Target, a phosphoribulokinase/uridine kinase domain-containing protein from Nostocales: MSDTRSSVIETIADTLIERAVALPSRVLRVAVTGITASGKSTLAQEVEQTLAKRGRSCINIAVDDFHNPRSLRHRRGRESAEGYYFDAYNYPLLIKLVLAPLGSGGNLVYQARGFDLETDALLEDEPKKANPGDIFLFAASFLLRPELVSYFDYRIYVDTDFEVAEQRGVNRDAAQLGSRENALHLYRQRYHAAQRIYFAQSNPVQHADALVKNNNLEEPILFFRAYH

Starting binder, a nanobody: QVQLQESGGGLVQPGGSLRLSCAASGDTSSINAVGWYRQAPGHQRELVAVKLSDGTTFYTESVKGRFTISRDNARKMVYLQMNSLKPEDTAVYYCNAARWSSGGSYSDAEHYWGQGTQVTVSS

Structure prediction before any mutation:
């Protein structure tokens, strides 16, 4: 990790700690979002590791553990952009099991997982109790959609150009998707096409508290929203 | 299609202020974002401030609280008010306009650039 990237991660960690301290009886729910292959998951992991080194409790919730059943998420076809944006994830379940219990008026009892992709079934995970001051990170592509955006206390948008993310994603996923050609097709027809539907429905950047320009992994640039 | 021309640069002492102006001409009706970038000798060009068409504004940490971006749509002007200037603010400043289609974003925008204006902060 470069000195520049480390400085950005440390600044994000400082910001999240400051925000968490301002909510003394609650937890901080943090969205780390961006297009597919933007680097949002890596950034969330780096922030989590930095918070852990500082002795702060940080829980990373895997939104992939909140999928819809296969019959629903593939009903528009396996390569459908609309299917990915509208049908892939069970956002009501994520709200019920995690976001609402951790929010205002909640009891801080949550379930970290709701769905098992291997069995294609709902998962009854062991309930867990959060402590005041805990920081929860959510790394996923569509977190600032209208039905979710108000549940997050701090929102980080990982801003990577589509061309950059496409190349990273194709390089990462080609073997699993059968070839570079298959990966490129799926990125264009499903993953990034879904991001464009999302942007047309709303402008998720306008809801962000911070932007991370992540085109150069060694030299990310951190921006903060101006409040008035 | 969109032409940008900066003005207002110059030499200023540390702690001083400058206001940069950017006149836009051509087809400006669908600009989604305006911004200011800067480039110091031997460094890459970096974004320092951006303002979206809905008024949402972002700044880098190094200029937050000191710089203010604003836009006058009627006059087709973009401004950067720079206060409490430091030697490390010395750079060529570029006005930027960005346009994208429905379903696009800043990350795949078409960018238009001015020719730049020099800001020098030294005693």
């Amino acid at each position: 990790m470069s000195d520049t990237r480390s400085s950005v991660i440390e600044t994000i960690a400082d910001t999240l700690i400051e925000r968490a301290v301002a909510l003394p009886s609650r937890v901080l729910r943090v969205a780390v979002t961006g297009i597919t292959a933007s680097g949002k998951s890596t950034l969330a992991q780096e922030v989590e590791q930095t918070l852990a080194k500082r002795g702060r409790s940080c829980i990373n919730i895997a939104v992939d553990d909140f999928h819809n059943p296969r019959s629903l998420r593939h009903r528009r076809g396996r390569e459908s952009a609309e299917g990915y944006y509208f049908d892939a994830y069970n956002y009501p379940l994520l709200i019920k099991l995690v976001l609402a219990p951790l929010g205002s008026g909640g009891n801080l009892v949550y379930q970290a997982r709701g769905f098992d992709l291997e069995t294609d079934a709902l998962l009854e995970d062991e309930p867990k109790k959060a402590n005041p001051g805990d920081i929860f990170l959510f790394a996923a592509s569509f977190l600032l959609r209208p039905e979710l955006v108000s549940y997050f206390d701090y929102r980080i948008y990982v801003d990577t150009d589509f061309e950059v993310a496409e190349q990273r994603g194709v390089n990462r996923d080609a073997a699993q998707l059968g070839s570079r050609e298959n990966a490129l097709h799926l990125y264009r027809q499903r993953y990034h096409a879904a991001q464009r539907i999302y942007f047309a429905q709303s402008n998720p950047v306008q809801h962000a508290d911070a932007l991370v320009k992540n085109n150069n992994l060694e030299e990310p640039i951190l921006f903060f929203r101006a409040y008035h | 299609q969109v032409q940008l021309q900066e003005s207002g640069g110059g030499l200023v002492q540390p702690g001083g202020s400058l206001r940069l102006s950017c006149a836009a001409s051509g087809d400006t009706s669908s600009i989604n974002a305006v911004g200011w970038y800067r480039q110091a000798p031997g460094h890459q060009r970096e974004l320092v401030a951006v303002k979206l068409s809905d008024g949402t504004t972002f700044y880098t940490e190094s200029v937050k609280g000191r710089f203010t971006i604003s836009r006058d749509n009627a006059r087709k002007m973009v401004y950067l008010q720079m206060n409490s200037l430091k030697p490390e603010d010395t750079a060529v400043y570029y006005c930027n306009a960005a346009r994208w289609s429905s379903g696009g974003s800043y990350s795949d925008a078409e960018h238009y650039w001015g020719q730049g204006t020099q800001v020098t902060v030294s005693s």

The site includes a target strand carrying Phe223, Phe224 and Arg225, the following loop with Ala226, and helical residues such as Phe162, Arg196, Phe199 and Gln206. The binder's CDR2 pairs with the strand and loop through backbone hydrogen bonds, while CDR3 reaches Phe162, Arg196 and Phe199. Numbering is sequential along each chain and follows no antibody scheme.

None of these binders has been made or tested; all structures and binding effects are predictions. Each mutant is built on the template, the best design so far, and every mutation is in the binder.

Is Thr57Glu+Asp108Asn likely to be harmful to binding?

Prediction: No, likely very beneficial, and this mutant becomes the template. In CDR2, position 57 keeps its backbone hydrogen bond with target Ala226. In CDR3, Asn108 stays against target Phe162 but, being uncharged, loses the salt bridge to Arg196. Binder Asp54 and Thr56 gain contact with target Gln206 and Arg225, respectively. Neither mutation can be credited alone.

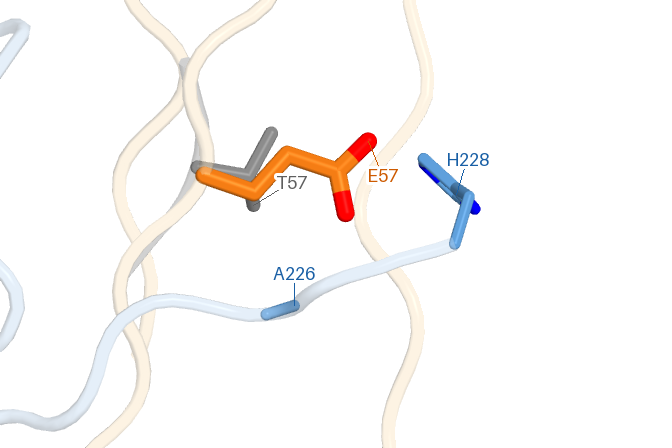
Thr57Glu beside target Ala226 and His228, with the old side chain gray, the new one orange and target residues blue. Dashes in these pictures mark polar contacts in a single prediction; the text counts only contacts that most of the models share.

Is Tyr59Ala likely to make the binder stickier toward the target?

Prediction: No, likely far less sticky. Tyr59 in CDR2 shares a backbone hydrogen bond with target Phe224 and rests against Ala226. The mutant cannot be placed reliably on the target, so it is only an inference that removing the ring unsettles this pairing.

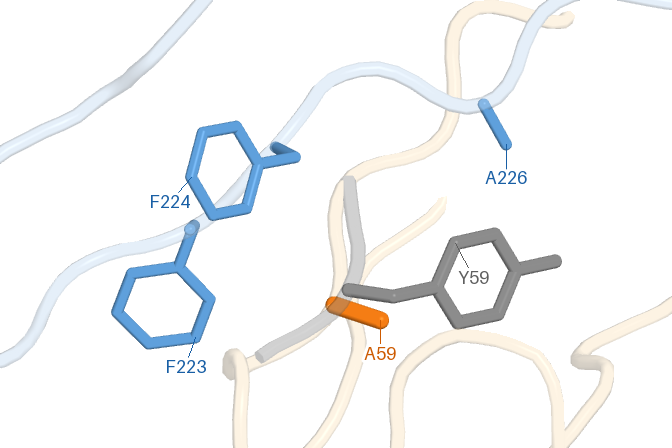
Tyr59Ala beside target Phe223, Phe224 and Ala226.

Is Gly103Glu a gain, a loss or neutral for binding?

Prediction: A loss. This CDR3 position only grazes target Arg196, Phe199 and Ala200 before and after, and glutamate gains no salt bridge. The contacts do not explain the result; the loop may need glycine's flexibility.

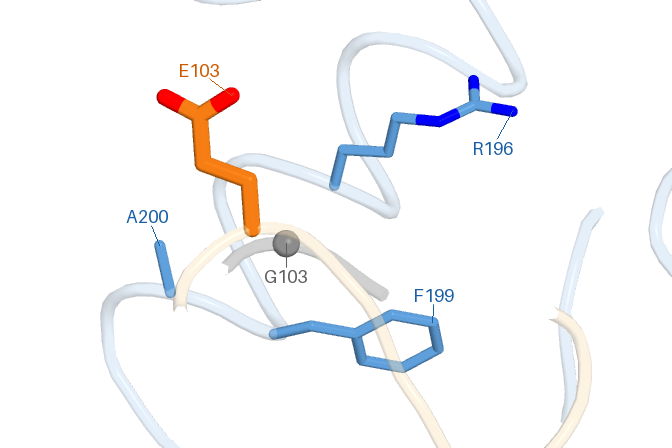
Gly103Glu near target Arg196, Phe199 and Ala200.

Is Tyr59His affinity-enhancing, affinity-reducing or neutral?

Prediction: Strongly affinity-reducing. Histidine keeps the backbone bond to target Phe224 but loses the packing against Ala226, and binder Thr56 no longer rests on target Arg225. The smaller, more polar ring apparently cannot stand in for tyrosine's.

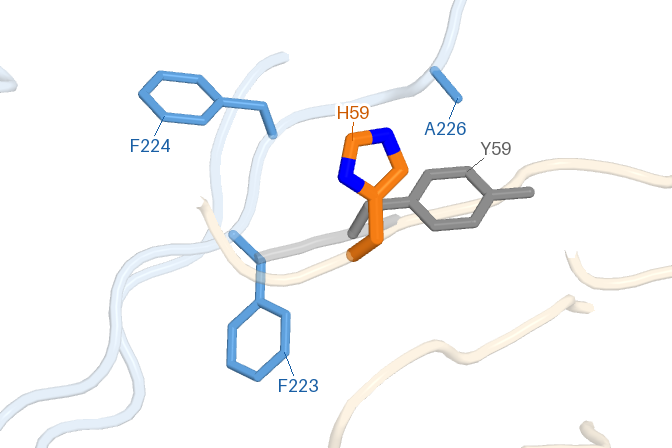
Tyr59His beside target Phe223, Phe224 and Ala226.

Does Thr56His+Gly103Ser show enhanced affinity over the template?

Prediction: No, greatly diminished. In the template, Thr56 in CDR2 lies against target Arg225 and hydrogen-bonds to it, while Gly103 hardly meets the target. The mutant yields no trustworthy complex. Histidine's bulk, the loss of glycine or both could be responsible.

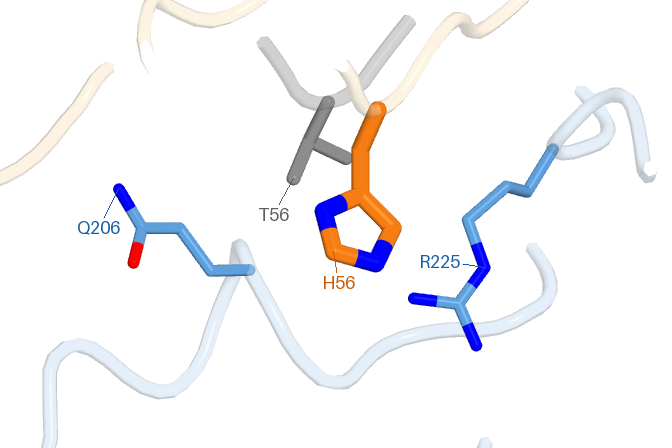
Thr56His beside target Gln206 and Arg225.

Does Gly103Ser+Ser105Thr strengthen, weaken or preserve binding?

Prediction: Weakens it greatly, by this estimate. Ser103 now leans on target Arg196, Thr105 retains serine's contact with target Phe199, and binder Glu61 reaches target Thr11. These added contacts leave the decline unexplained. Strain in CDR3 is possible, though neither mutation is isolated.

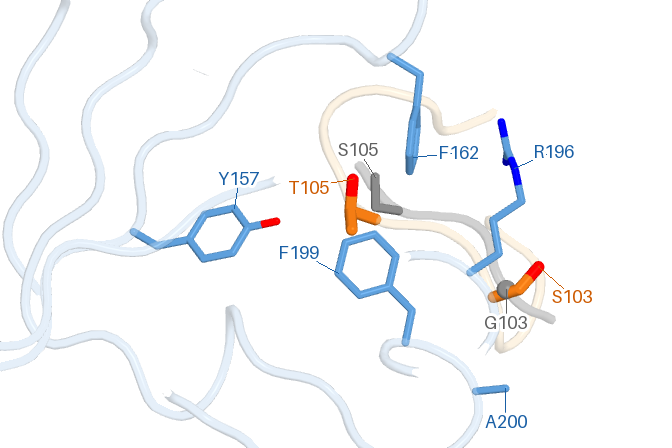
Gly103Ser+Ser105Thr near target Arg196, Phe199 and Ala200.

Is Thr56Val likely to be harmful to binding?

Prediction: No, likely beneficial, and Val56 joins the template. Valine replaces threonine's hydroxyl with a methyl, giving up the hydrogen bond to target Arg225 while staying packed against it. This suggests that a compact nonpolar group suits the spot, perhaps along arginine's hydrocarbon stem.

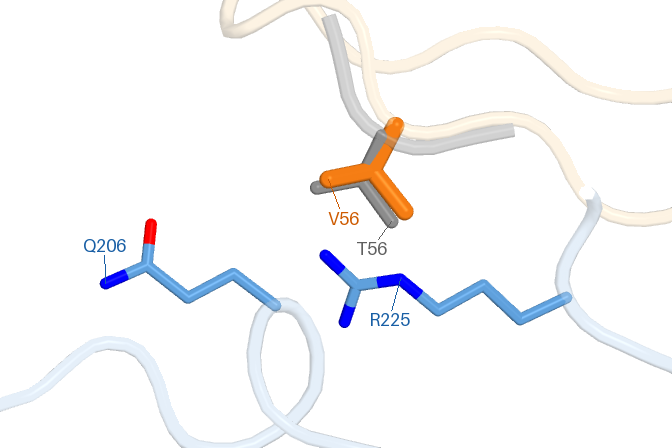
Thr56Val beside target Gln206 and Arg225.

Is Gly104Thr+Asn108Gln likely to make the binder stickier?

Prediction: No, likely less sticky. Position 104 still only brushes target Phe199, and Gln108 meets target Phe162 as asparagine does. The contacts give no reason to blame either the lost glycine or the longer amide.

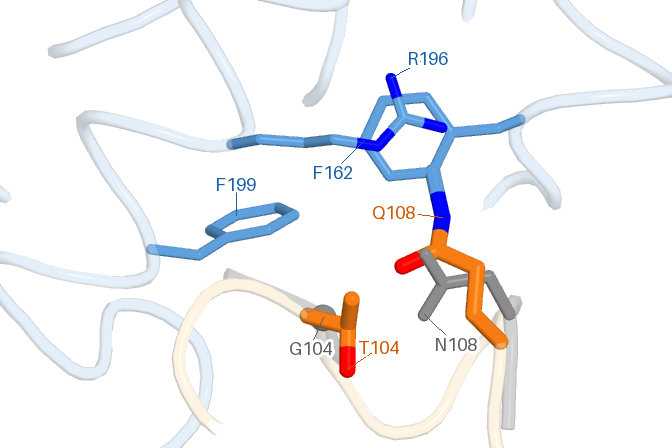
Gly104Thr+Asn108Gln near target Phe162, Arg196 and Phe199.

Is Tyr106Leu a gain, a loss or neutral for binding?

Prediction: A loss. Tyr106 in CDR3 makes glancing contact with target Asp159, whereas leucine has no lasting partner. So little contact is lost that the ring may matter more for the loop's shape.

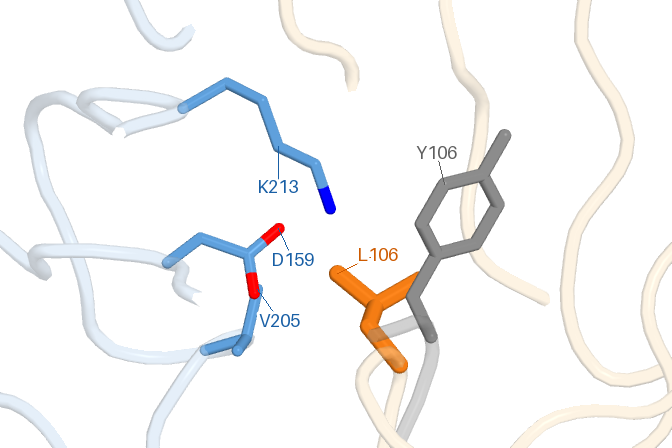
Tyr106Leu near target Asp159, Val205 and Lys213.

Is Asp54Gly+Ser105Arg affinity-enhancing, affinity-reducing or neutral?

Prediction: Strongly affinity-reducing. Position 54 in CDR2 skims target Gln206 either way. Arg105 keeps the contact with target Phe199 and adds a salt bridge to Asp159, packing and a hydrogen bond with Tyr157, and a hydrogen bond to the Thr160 backbone. Binder Asn108 also gains contact with target Asp161. Accommodating a large charged residue may cost more than these contacts repay, or glycine may loosen CDR2.

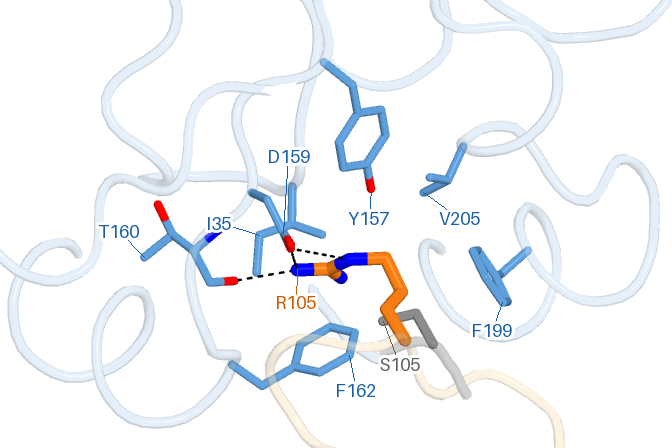
Ser105Arg among target Tyr157, Asp159, Thr160 and Phe199.

Does Leu52Phe show enhanced affinity over the template?

Prediction: Yes, greatly enhanced, and the mutation is carried forward. Leu52 in CDR2 scarcely reaches target Val205, whereas phenylalanine settles against target Gln206. The broad ring plausibly covers this helical surface better, although binder Phe58 loses its contact with target Val205.

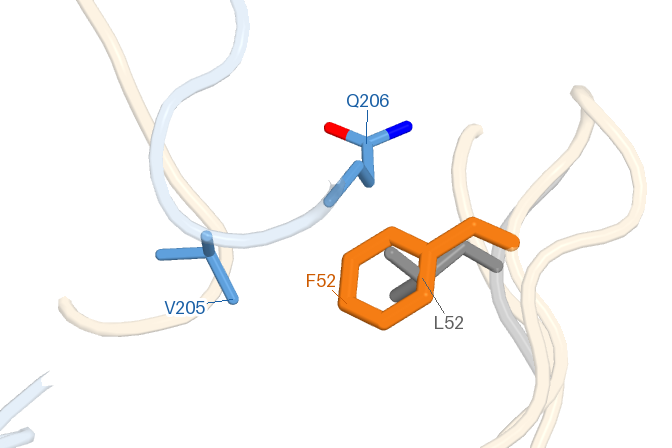
Leu52Phe beside target Val205 and Gln206.

Does Glu57His strengthen, weaken or preserve binding?

Prediction: Weakens it sharply, by this estimate. In the current template, Glu57 both touches and hydrogen-bonds to target His228. Histidine keeps the backbone bond with target Ala226 and lies against Ala226 and His228, but the hydrogen bond to His228 disappears. Binder Glu61 gains contact with target Thr11, while binder Asp54 loses its packing on target Gln206. A carboxylate seems the better partner for the target's histidine.

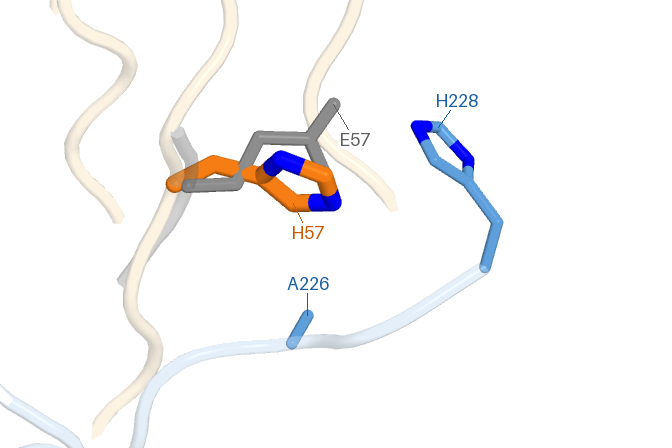
Glu57His beside target Ala226 and His228.

Is Tyr59Val+Ser102His likely to be harmful to binding?

Prediction: Yes, likely very harmful. Val59 retains the backbone bond to target Phe224 but no longer reaches Ala226, and His102 in CDR3 loses serine's faint contact with target Ala200. Binder Glu61 adds a backbone bond with target Leu222, while binder Asp54 stops packing against target Gln206. Losing tyrosine is a plausible cause, given the other mutants at 59, but His102 may contribute.

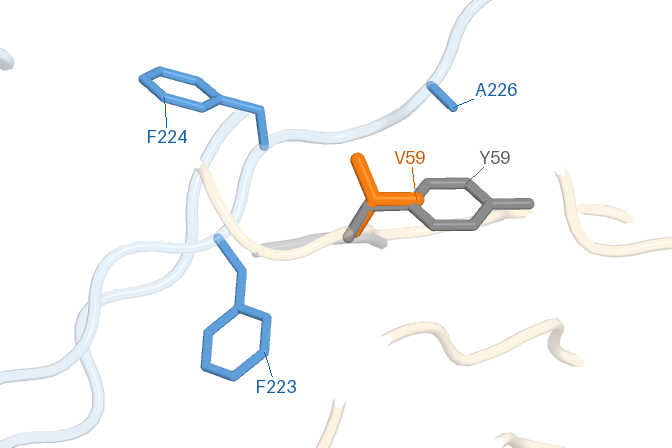
Tyr59Val beside target Phe223, Phe224 and Ala226.

Is Phe58Met+Ser107Leu likely to make the binder stickier?

Prediction: No, likely far less sticky. Phe58 in CDR2 nestles among target Ala208, Ala210, Leu211, Phe223, Phe224 and Arg225; methionine retains only Ala210, Phe224 and Arg225. In CDR3, Leu107 trades serine's hydrogen bond to target Asp159 for contact with Tyr157, Phe199 and Val205. Binder Asp54 also loses its packing on target Gln206. Poorer filling of a largely hydrophobic patch and the lost hydrogen bond could each matter.

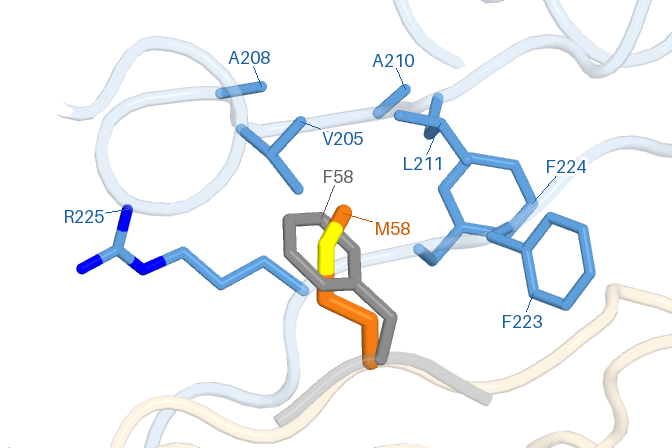
Phe58Met among target Ala208, Ala210, Leu211, Phe223, Phe224 and Arg225.

The best design overall, predicted to bind far better than the start, is Thr57Glu+Asp108Asn+Thr56Val+Leu52Phe: QVQLQESGGGLVQPGGSLRLSCAASGDTSSINAVGWYRQAPGHQRELVAVKFSDGVEFYTESVKGRFTISRDNARKMVYLQMNSLKPEDTAVYYCNAARWSSGGSYSNAEHYWGQGTQVTVSS

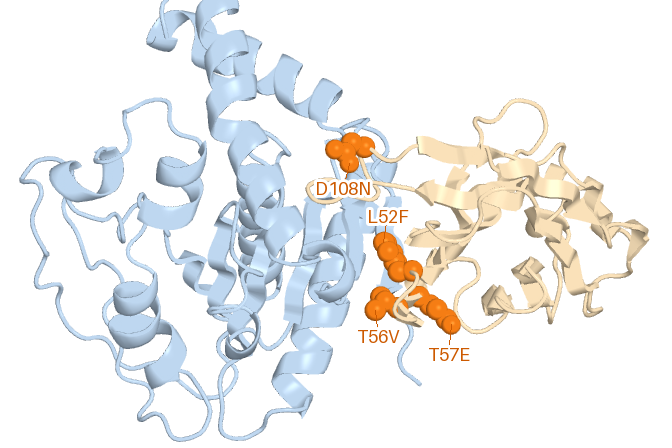
The final complex, with the target pale blue, the binder pale orange and side chains that differ from the start as orange spheres.

For this target, the predictions favor a CDR2 whose backbone at positions 57 and 59 pairs with target Ala226 and Phe224. Around that pairing they favor an aromatic ring at 52 against target Gln206, a compact nonpolar residue at 56 against Arg225, glutamate at 57 beside His228, and tyrosine at 59 against Ala226. Binder Phe58 appears worth keeping for the hydrophobic patch. The framework adds support, with Leu47 and Thr60 on target Phe223, and Glu61 and Lys64 on target Phe224.

In CDR3, the favored design has small serines at 105 and 107, meeting target Phe199 and Asp159, and a neutral asparagine at 108 on target Phe162, though the evidence at these positions comes only from paired mutations. The predictions argue against shrinking binder Tyr59, putting histidine at 57, or replacing Gly103 or Tyr106. They also caution against enlarging CDR3 side chains just to add contacts, since a busier interface can come with weaker predicted binding.